Biochemist: We start with a nanobody against a bacterial cold-shock domain (CSD) protein, both numbered sequentially along the chain.

Target: MAEREVGTVKWFNNDKGYGFIERDAGGDIFVHYSAIQGSGYRSLEDGQRVEFAVAEGPRGLQAQEVNRIAD

Starting nanobody: QVQLQESGGGLVQPGGSLRLSCAASGFTFSNHDMYWVRQAPEKGLEWVSTIDSTGGSTYYKDSVKGRFTVSRDNAKNTLYLQMNSLKPEDAAQYYCATHEEEGSLIEFYRGQGTQVTVSS

How does it sit?

Structural biologist: Every structure here, and every gain, loss or tie in binding, is a computational estimate rather than a measurement. The nanobody covers an aromatic patch on the target's strands. Its Trp47 lies against target Trp11 and Phe20, its His99 against Tyr18 and Phe30, and its Phe108 against Phe30. Binder Asp33 and Glu107 form salt bridges with Lys16 and Arg59, respectively, in the target's loops.

Biochemist: Does the Ile106His/Phe108Lys variant hold on to the target more tightly?

Structural biologist: Seemingly not; its predicted grip loosens sharply. Both CDR3 residues originally rest on target Phe30, and the variant has no reliable pose. Polar side chains probably suit that ring poorly, though neither swap can be blamed alone.

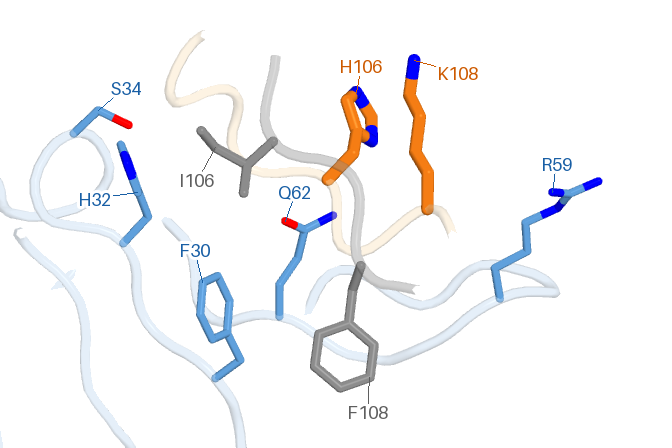
Ile106His/Phe108Lys near target Phe30, His32 and Gln62, with old side chains gray, new ones orange and target residues blue. Dashes in these pictures mark polar contacts in a single prediction; the discussion ignores those that don't recur across predictions.

Biochemist: How does Asp33Leu alter the interaction?

Structural biologist: The modelled interaction is greatly diminished. In CDR1, Asp33 pairs with target Lys16 and hydrogen-bonds to Tyr18. Leucine is similar in size but can do neither, which may explain why no convincing complex emerges.

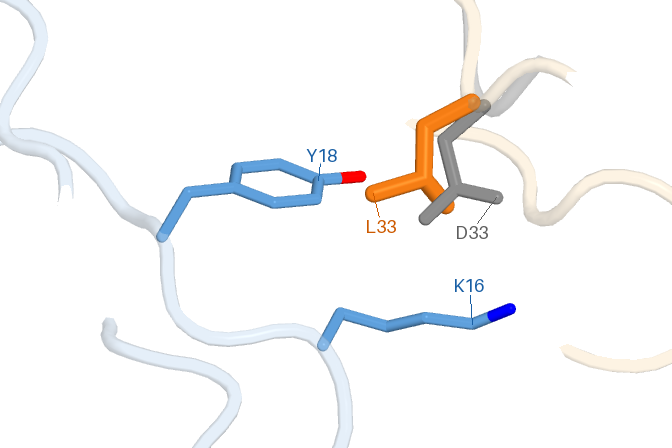
Asp33Leu laid onto the earlier pose, beside target Lys16 and Tyr18.

Biochemist: Does Thr50Glu/Ser53Trp enhance binding?

Structural biologist: No, predicted binding falls steeply, and the placement becomes uncertain. In CDR2, Thr50 sits against target Trp11, while Ser53 grazes Lys16. A charge beside the indole, or the added bulk, could be responsible.

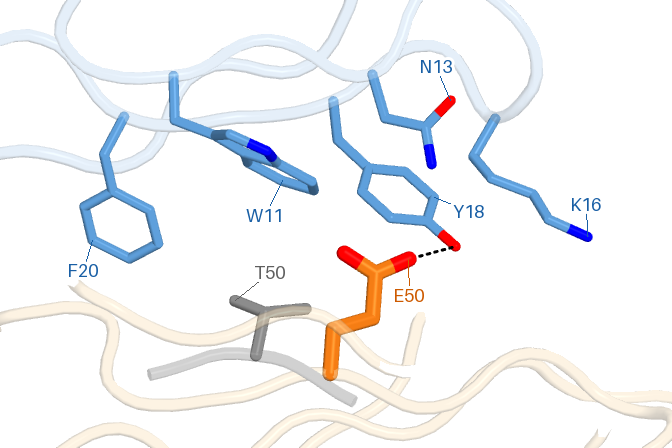
Thr50Glu with target Trp11, Asn13 and Tyr18.

Biochemist: Would Ile106Val hurt how the binder sticks?

Structural biologist: No, it's predicted to help, and this variant becomes the incumbent. One carbon smaller, valine gives up target Phe30, keeps His32 and makes a backbone hydrogen bond to Gln62. Binder Phe108 now also reaches target Phe20, and binder Arg110 bonds to the backbone of target Arg59. Glu107 loses its salt bridge, but binder Lys61 is no longer close to target Lys10, a like charge. The trimmed loop may simply seat better.

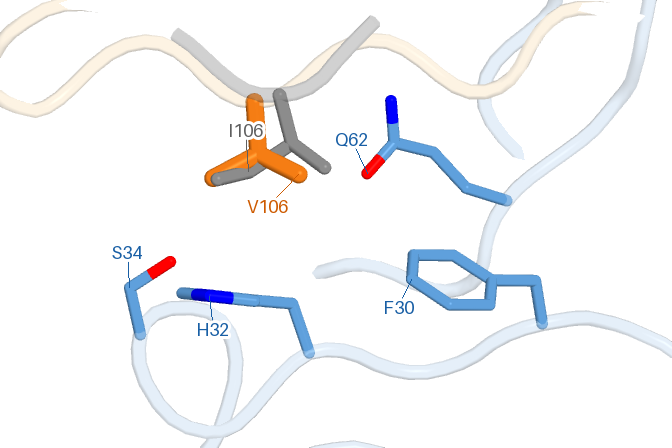
Ile106Val among target Phe30, His32 and Gln62.

Biochemist: Does Glu107Asn/Phe108Lys grip more tightly than that incumbent?

Structural biologist: Seemingly not; the computed grip is far looser, with no dependable pose. Glu107 only brushes the target, whereas Phe108 contacts target Phe20 and Phe30. Losing that ring is the likelier cause, although the pair doesn't isolate it.

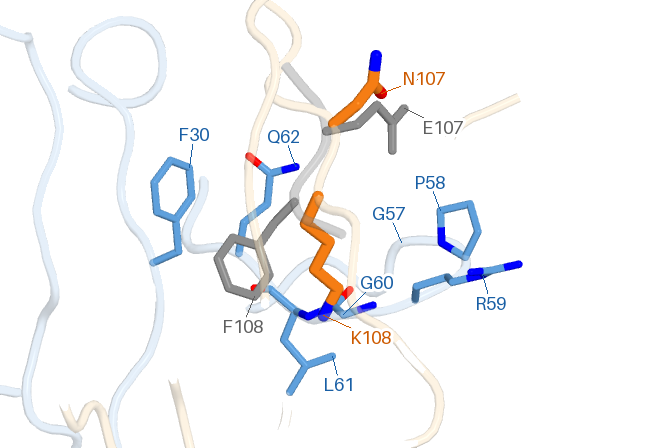
Glu107Asn/Phe108Lys laid onto the earlier pose, near target Phe30, Arg59 and Gln62.

Biochemist: What does Tyr109Asp do to the interaction?

Structural biologist: It's predicted to diminish it. Binder Tyr109 lies against target Arg59, which the shorter aspartate hardly reaches, and binder Lys61 again approaches target Lys10. An opposite charge apparently doesn't repay the lost packing.

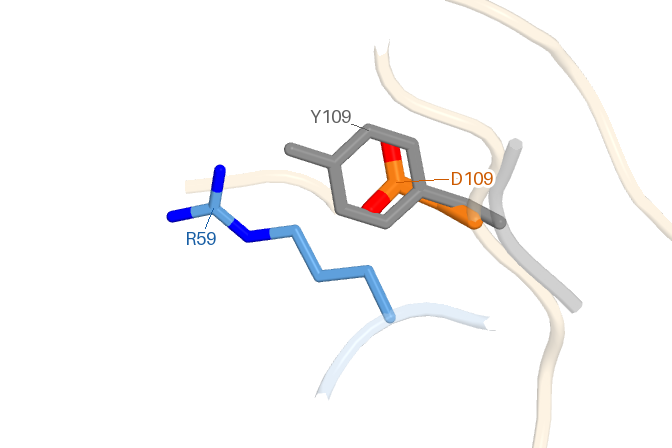
Tyr109Asp beside target Arg59.

Biochemist: Does Tyr35Ile/Ser53Asp enhance binding?

Structural biologist: Yes, predicted binding improves, and both swaps join the incumbent. In CDR1, Ile35 keeps the tyrosine's contact with target Phe20 but drops Tyr18, and framework Val37 also meets Phe20. Asp53 forms a salt bridge with target Lys16, where serine had no steady partner. Either the packing or the charge pairing could supply the gain.

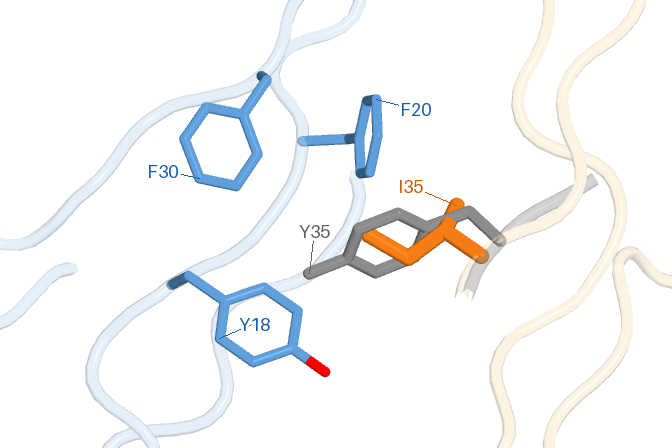
Tyr35Ile with target Tyr18, Phe20 and Phe30.

Biochemist: Would Phe108Tyr/Tyr109Phe hurt?

Structural biologist: Yes, it's predicted to hurt badly, leaving no trustworthy pose. In effect, a hydroxyl moves from the ring against target Arg59 to the ring against Phe20 and Phe30. Burying it there could be costly, but both positions change together.

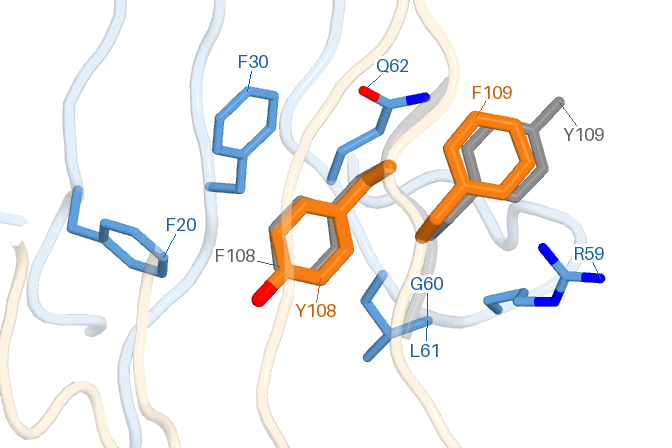
Phe108Tyr/Tyr109Phe near target Phe20, Phe30 and Arg59.

Biochemist: Does Phe108Thr alone hold on more tightly?

Structural biologist: Seemingly not; the modelled hold is much weaker, and the binder can't be placed with confidence. This isolates position 108: a small, polar threonine presumably cannot span target Phe20 and Phe30 as the phenyl ring does.

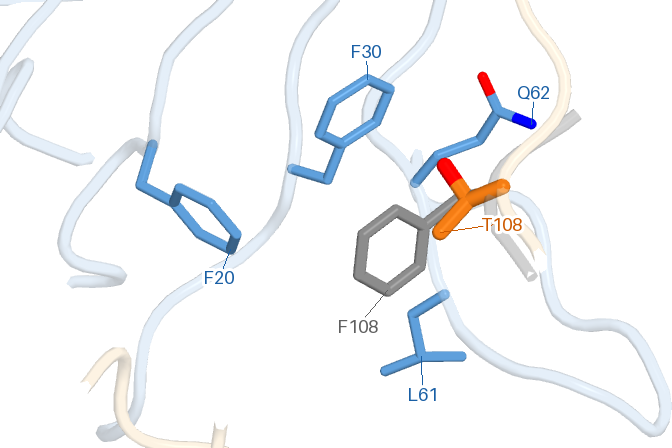
Phe108Thr laid onto the earlier pose, beside target Phe20 and Phe30.

Biochemist: How does Ile35Met/Thr50Asp change the interaction?

Structural biologist: The computed interaction is greatly diminished, with no settled pose. Ile35 rests on target Phe20, and Thr50 now lightly touches Trp11 and Tyr18. An acid may be unwelcome beside those rings, though the longer methionine could also fit poorly.

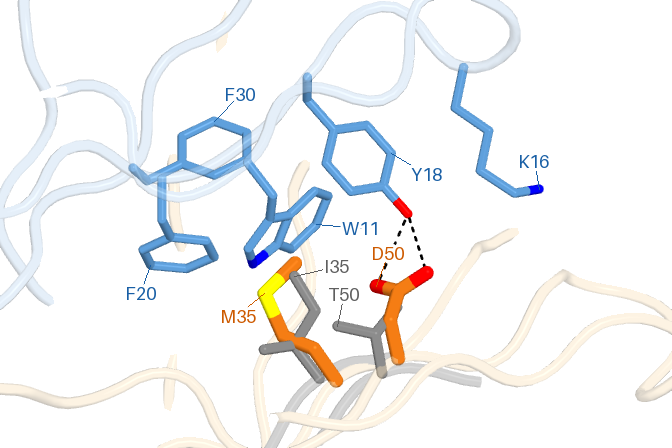
Ile35Met/Thr50Asp among target Trp11, Tyr18 and Phe20.

Biochemist: Does His99Tyr/Tyr109Asp improve binding?

Structural biologist: No, it reduces predicted binding. Tyr99 keeps the histidine's contacts with target Tyr18 and Phe30 and adds His32, while Asp109 stays against target Arg59 and gains a salt bridge. These contacts look favorable and don't explain the decline.

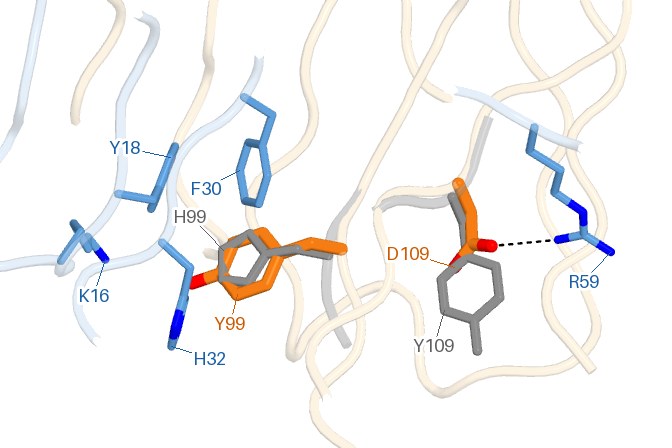
His99Tyr/Tyr109Asp with target Tyr18, Phe30, His32 and Arg59.

Biochemist: Would Asp33Ser/Asp52Gln hurt how it sticks?

Structural biologist: Yes, a large loss is predicted, and the pose is unresolved. Two acids vanish near target Lys16: Asp33, which pairs with it, and Asp52, which merely skims it. Given the leucine result, I'd suspect position 33 first.

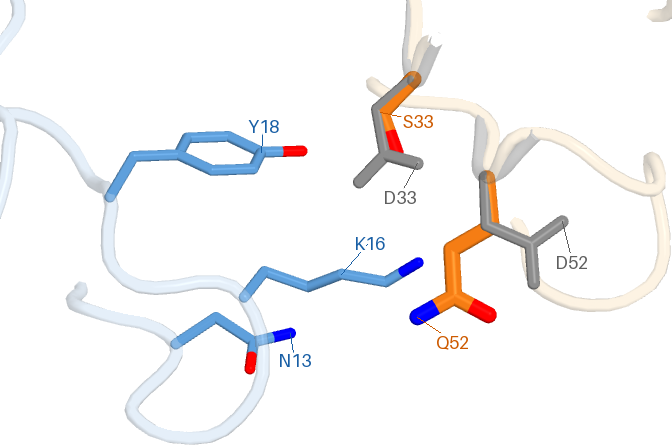
Asp33Ser/Asp52Gln laid onto the earlier pose, near target Asn13, Lys16 and Tyr18.

Biochemist: Does Ile35Ala/Phe108Glu tighten the grip?

Structural biologist: Seemingly not; the expected grip is far weaker, without a credible pose. Both original side chains cover target Phe20. Shrinking one and charging the other probably strips hydrophobic cover from the aromatic patch.

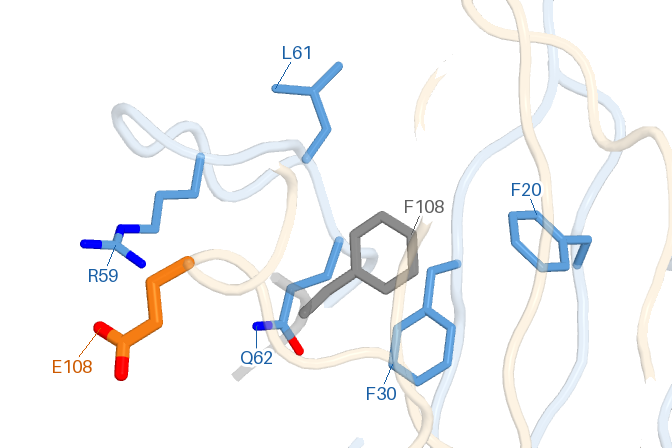
Phe108Glu laid onto the earlier pose, beside target Phe20 and Phe30.

Biochemist: How does Ile35Tyr/Tyr109Asn alter the interaction?

Structural biologist: It leaves the predicted interaction about the same, so the incumbent stays. Tyr35 reaches target Tyr18 and Phe30 as well as Phe20, and Asn109 still lies against Arg59. Binder Asp53 loses its salt bridge, and binder Arg110 trades its contacts with Arg59 for a bond between backbones. Gains and losses may cancel.

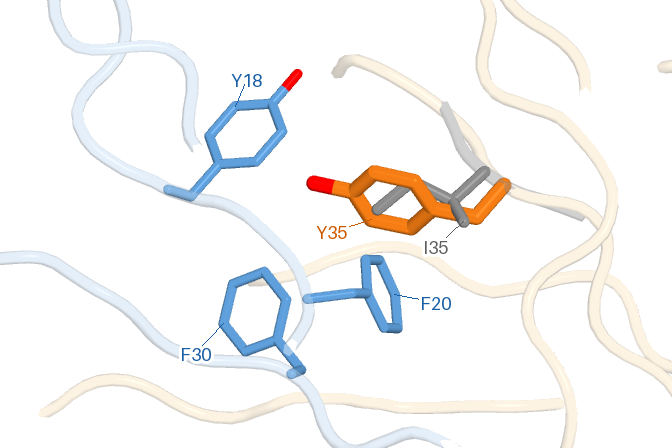
Ile35Tyr with target Tyr18, Phe20 and Phe30.

Biochemist: Does Glu101Phe enhance binding?

Structural biologist: No, computed binding drops sharply, and no clear pose remains. Glu101 in CDR3 only grazes target His32, so lost contacts hardly explain it. A bulky hydrophobic ring might disturb the loop.

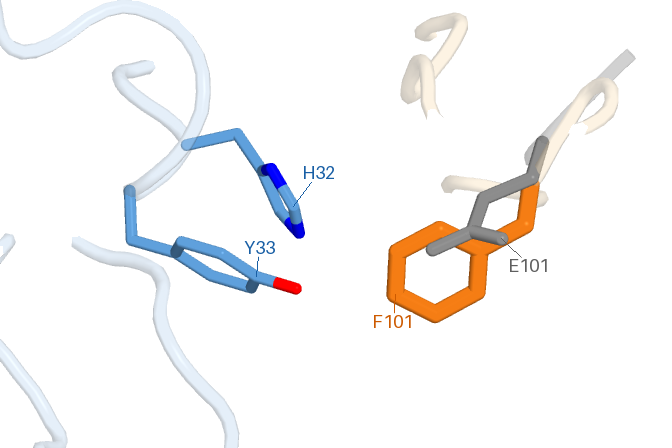
Glu101Phe near target His32 and Tyr33.

Biochemist: Would Thr50Tyr/Tyr109Trp hurt?

Structural biologist: Yes, it's expected to hurt severely, with the placement left in doubt. Thr50 sits at the edge of target Trp11 and Tyr18, and Tyr109 rests on Arg59. Both swaps add bulk, and either might crowd the interface.

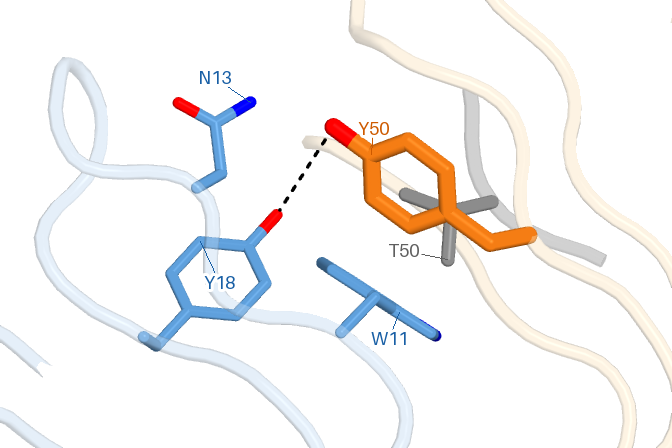
Thr50Tyr beside target Trp11, Asn13 and Tyr18.

Biochemist: Does Asp53Ser/Val106Ile hold on more tightly?

Structural biologist: Seemingly not; its predicted hold slackens greatly, and the pose is unreliable. These reversions remove an acid paired with target Lys16 and enlarge the residue against target His32. That fits the earlier gains, without showing which reversion costs more.

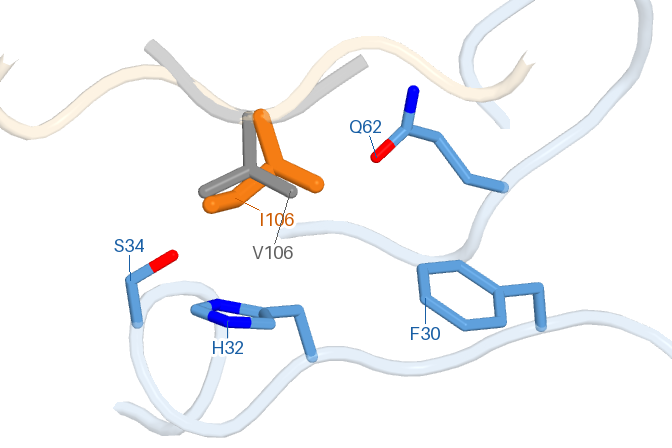
Val106Ile among target Phe30, His32 and Gln62.

Biochemist: What does His32Ser/Glu107Ser do to the interaction?

Structural biologist: The modelled interaction is greatly enhanced, making this the incumbent. The binder's own position 32, in CDR1, has no steady target contact before or after. Glu107 only brushed target Gln62, whereas Ser107 lies against Arg59 and hydrogen-bonds to it. Binder Leu105 and the backbone of Phe108 also engage Arg59, while Arg110 lets go. Serine may let CDR3 close around that arginine, though an indirect effect from position 32 remains possible.

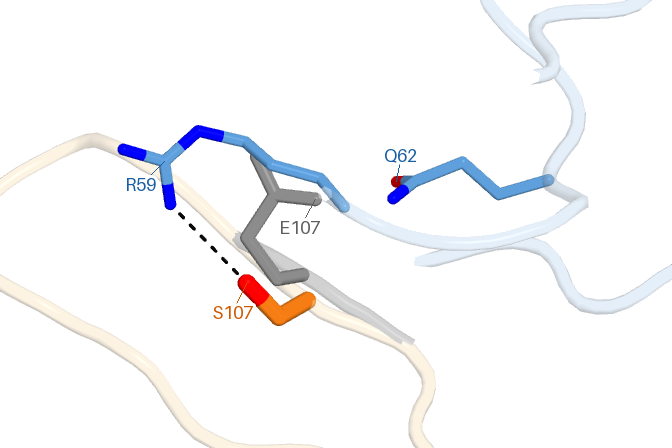
Glu107Ser with target Arg59 and Gln62.

Biochemist: Would Val106Ile/Phe108Tyr hurt how it sticks?

Structural biologist: Yes, it's predicted to hurt greatly, and no firm pose emerges. Val106 fits against target His32, and Phe108 against Phe20 and Phe30. Together the swaps add just a carbon and a hydroxyl, suggesting little room to spare.

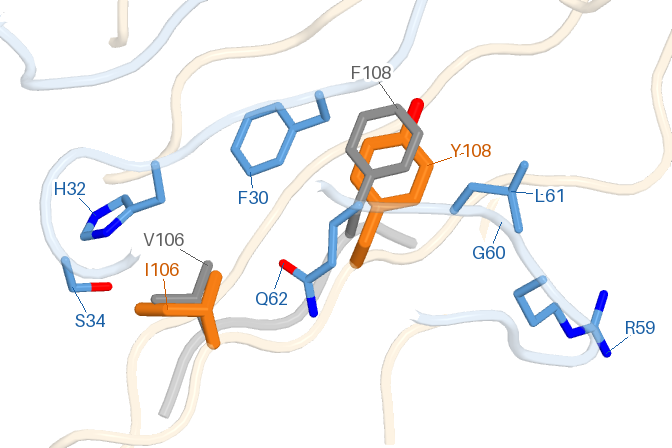
Val106Ile/Phe108Tyr near target Phe20, Phe30 and His32.

Biochemist: Which design comes out best overall?

Structural biologist: The one carrying His32Ser/Tyr35Ile/Ser53Asp/Ile106Val/Glu107Ser. It is predicted to bind far better than the start, with a confidently modelled interface.

Final nanobody: QVQLQESGGGLVQPGGSLRLSCAASGFTFSNSDMIWVRQAPEKGLEWVSTIDDTGGSTYYKDSVKGRFTVSRDNAKNTLYLQMNSLKPEDAAQYYCATHEEEGSLVSFYRGQGTQVTVSS

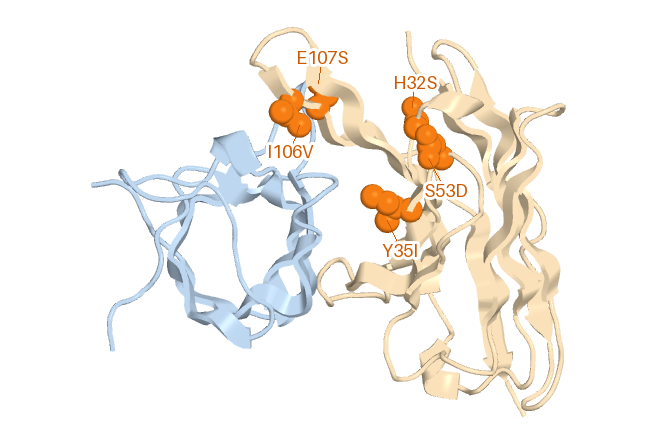
The final complex, with the target pale blue, the binder pale orange and side chains that differ from the start as orange spheres.

Biochemist: So what does this target want from a binder?

Structural biologist: The predictions favor hydrophobic cover for its aromatic patch. Binder Phe108 spans target Phe20 and Phe30, and every variant replacing it fares far worse. Binder Ile35, Val37, Trp47 and His99 extend that cover, though tyrosine can also serve at 35. The backbones of framework Leu45 and Trp47 bond to target Asp28.

Around the patch, they favor acids at binder 33 and 53 facing target Lys16, with firmer evidence for Asp33. In CDR3, they favor a compact Val106 and a polar Glu101 beside target His32, and a small hydrogen-bonding Ser107 that joins binder Glu102 and Leu105 around target Arg59.

They argue against phenylalanine at 101, aspartate at 109 and, from paired swaps only, an acid or large ring replacing Thr50. Here a close fit appears to matter more than added bulk or one more salt bridge.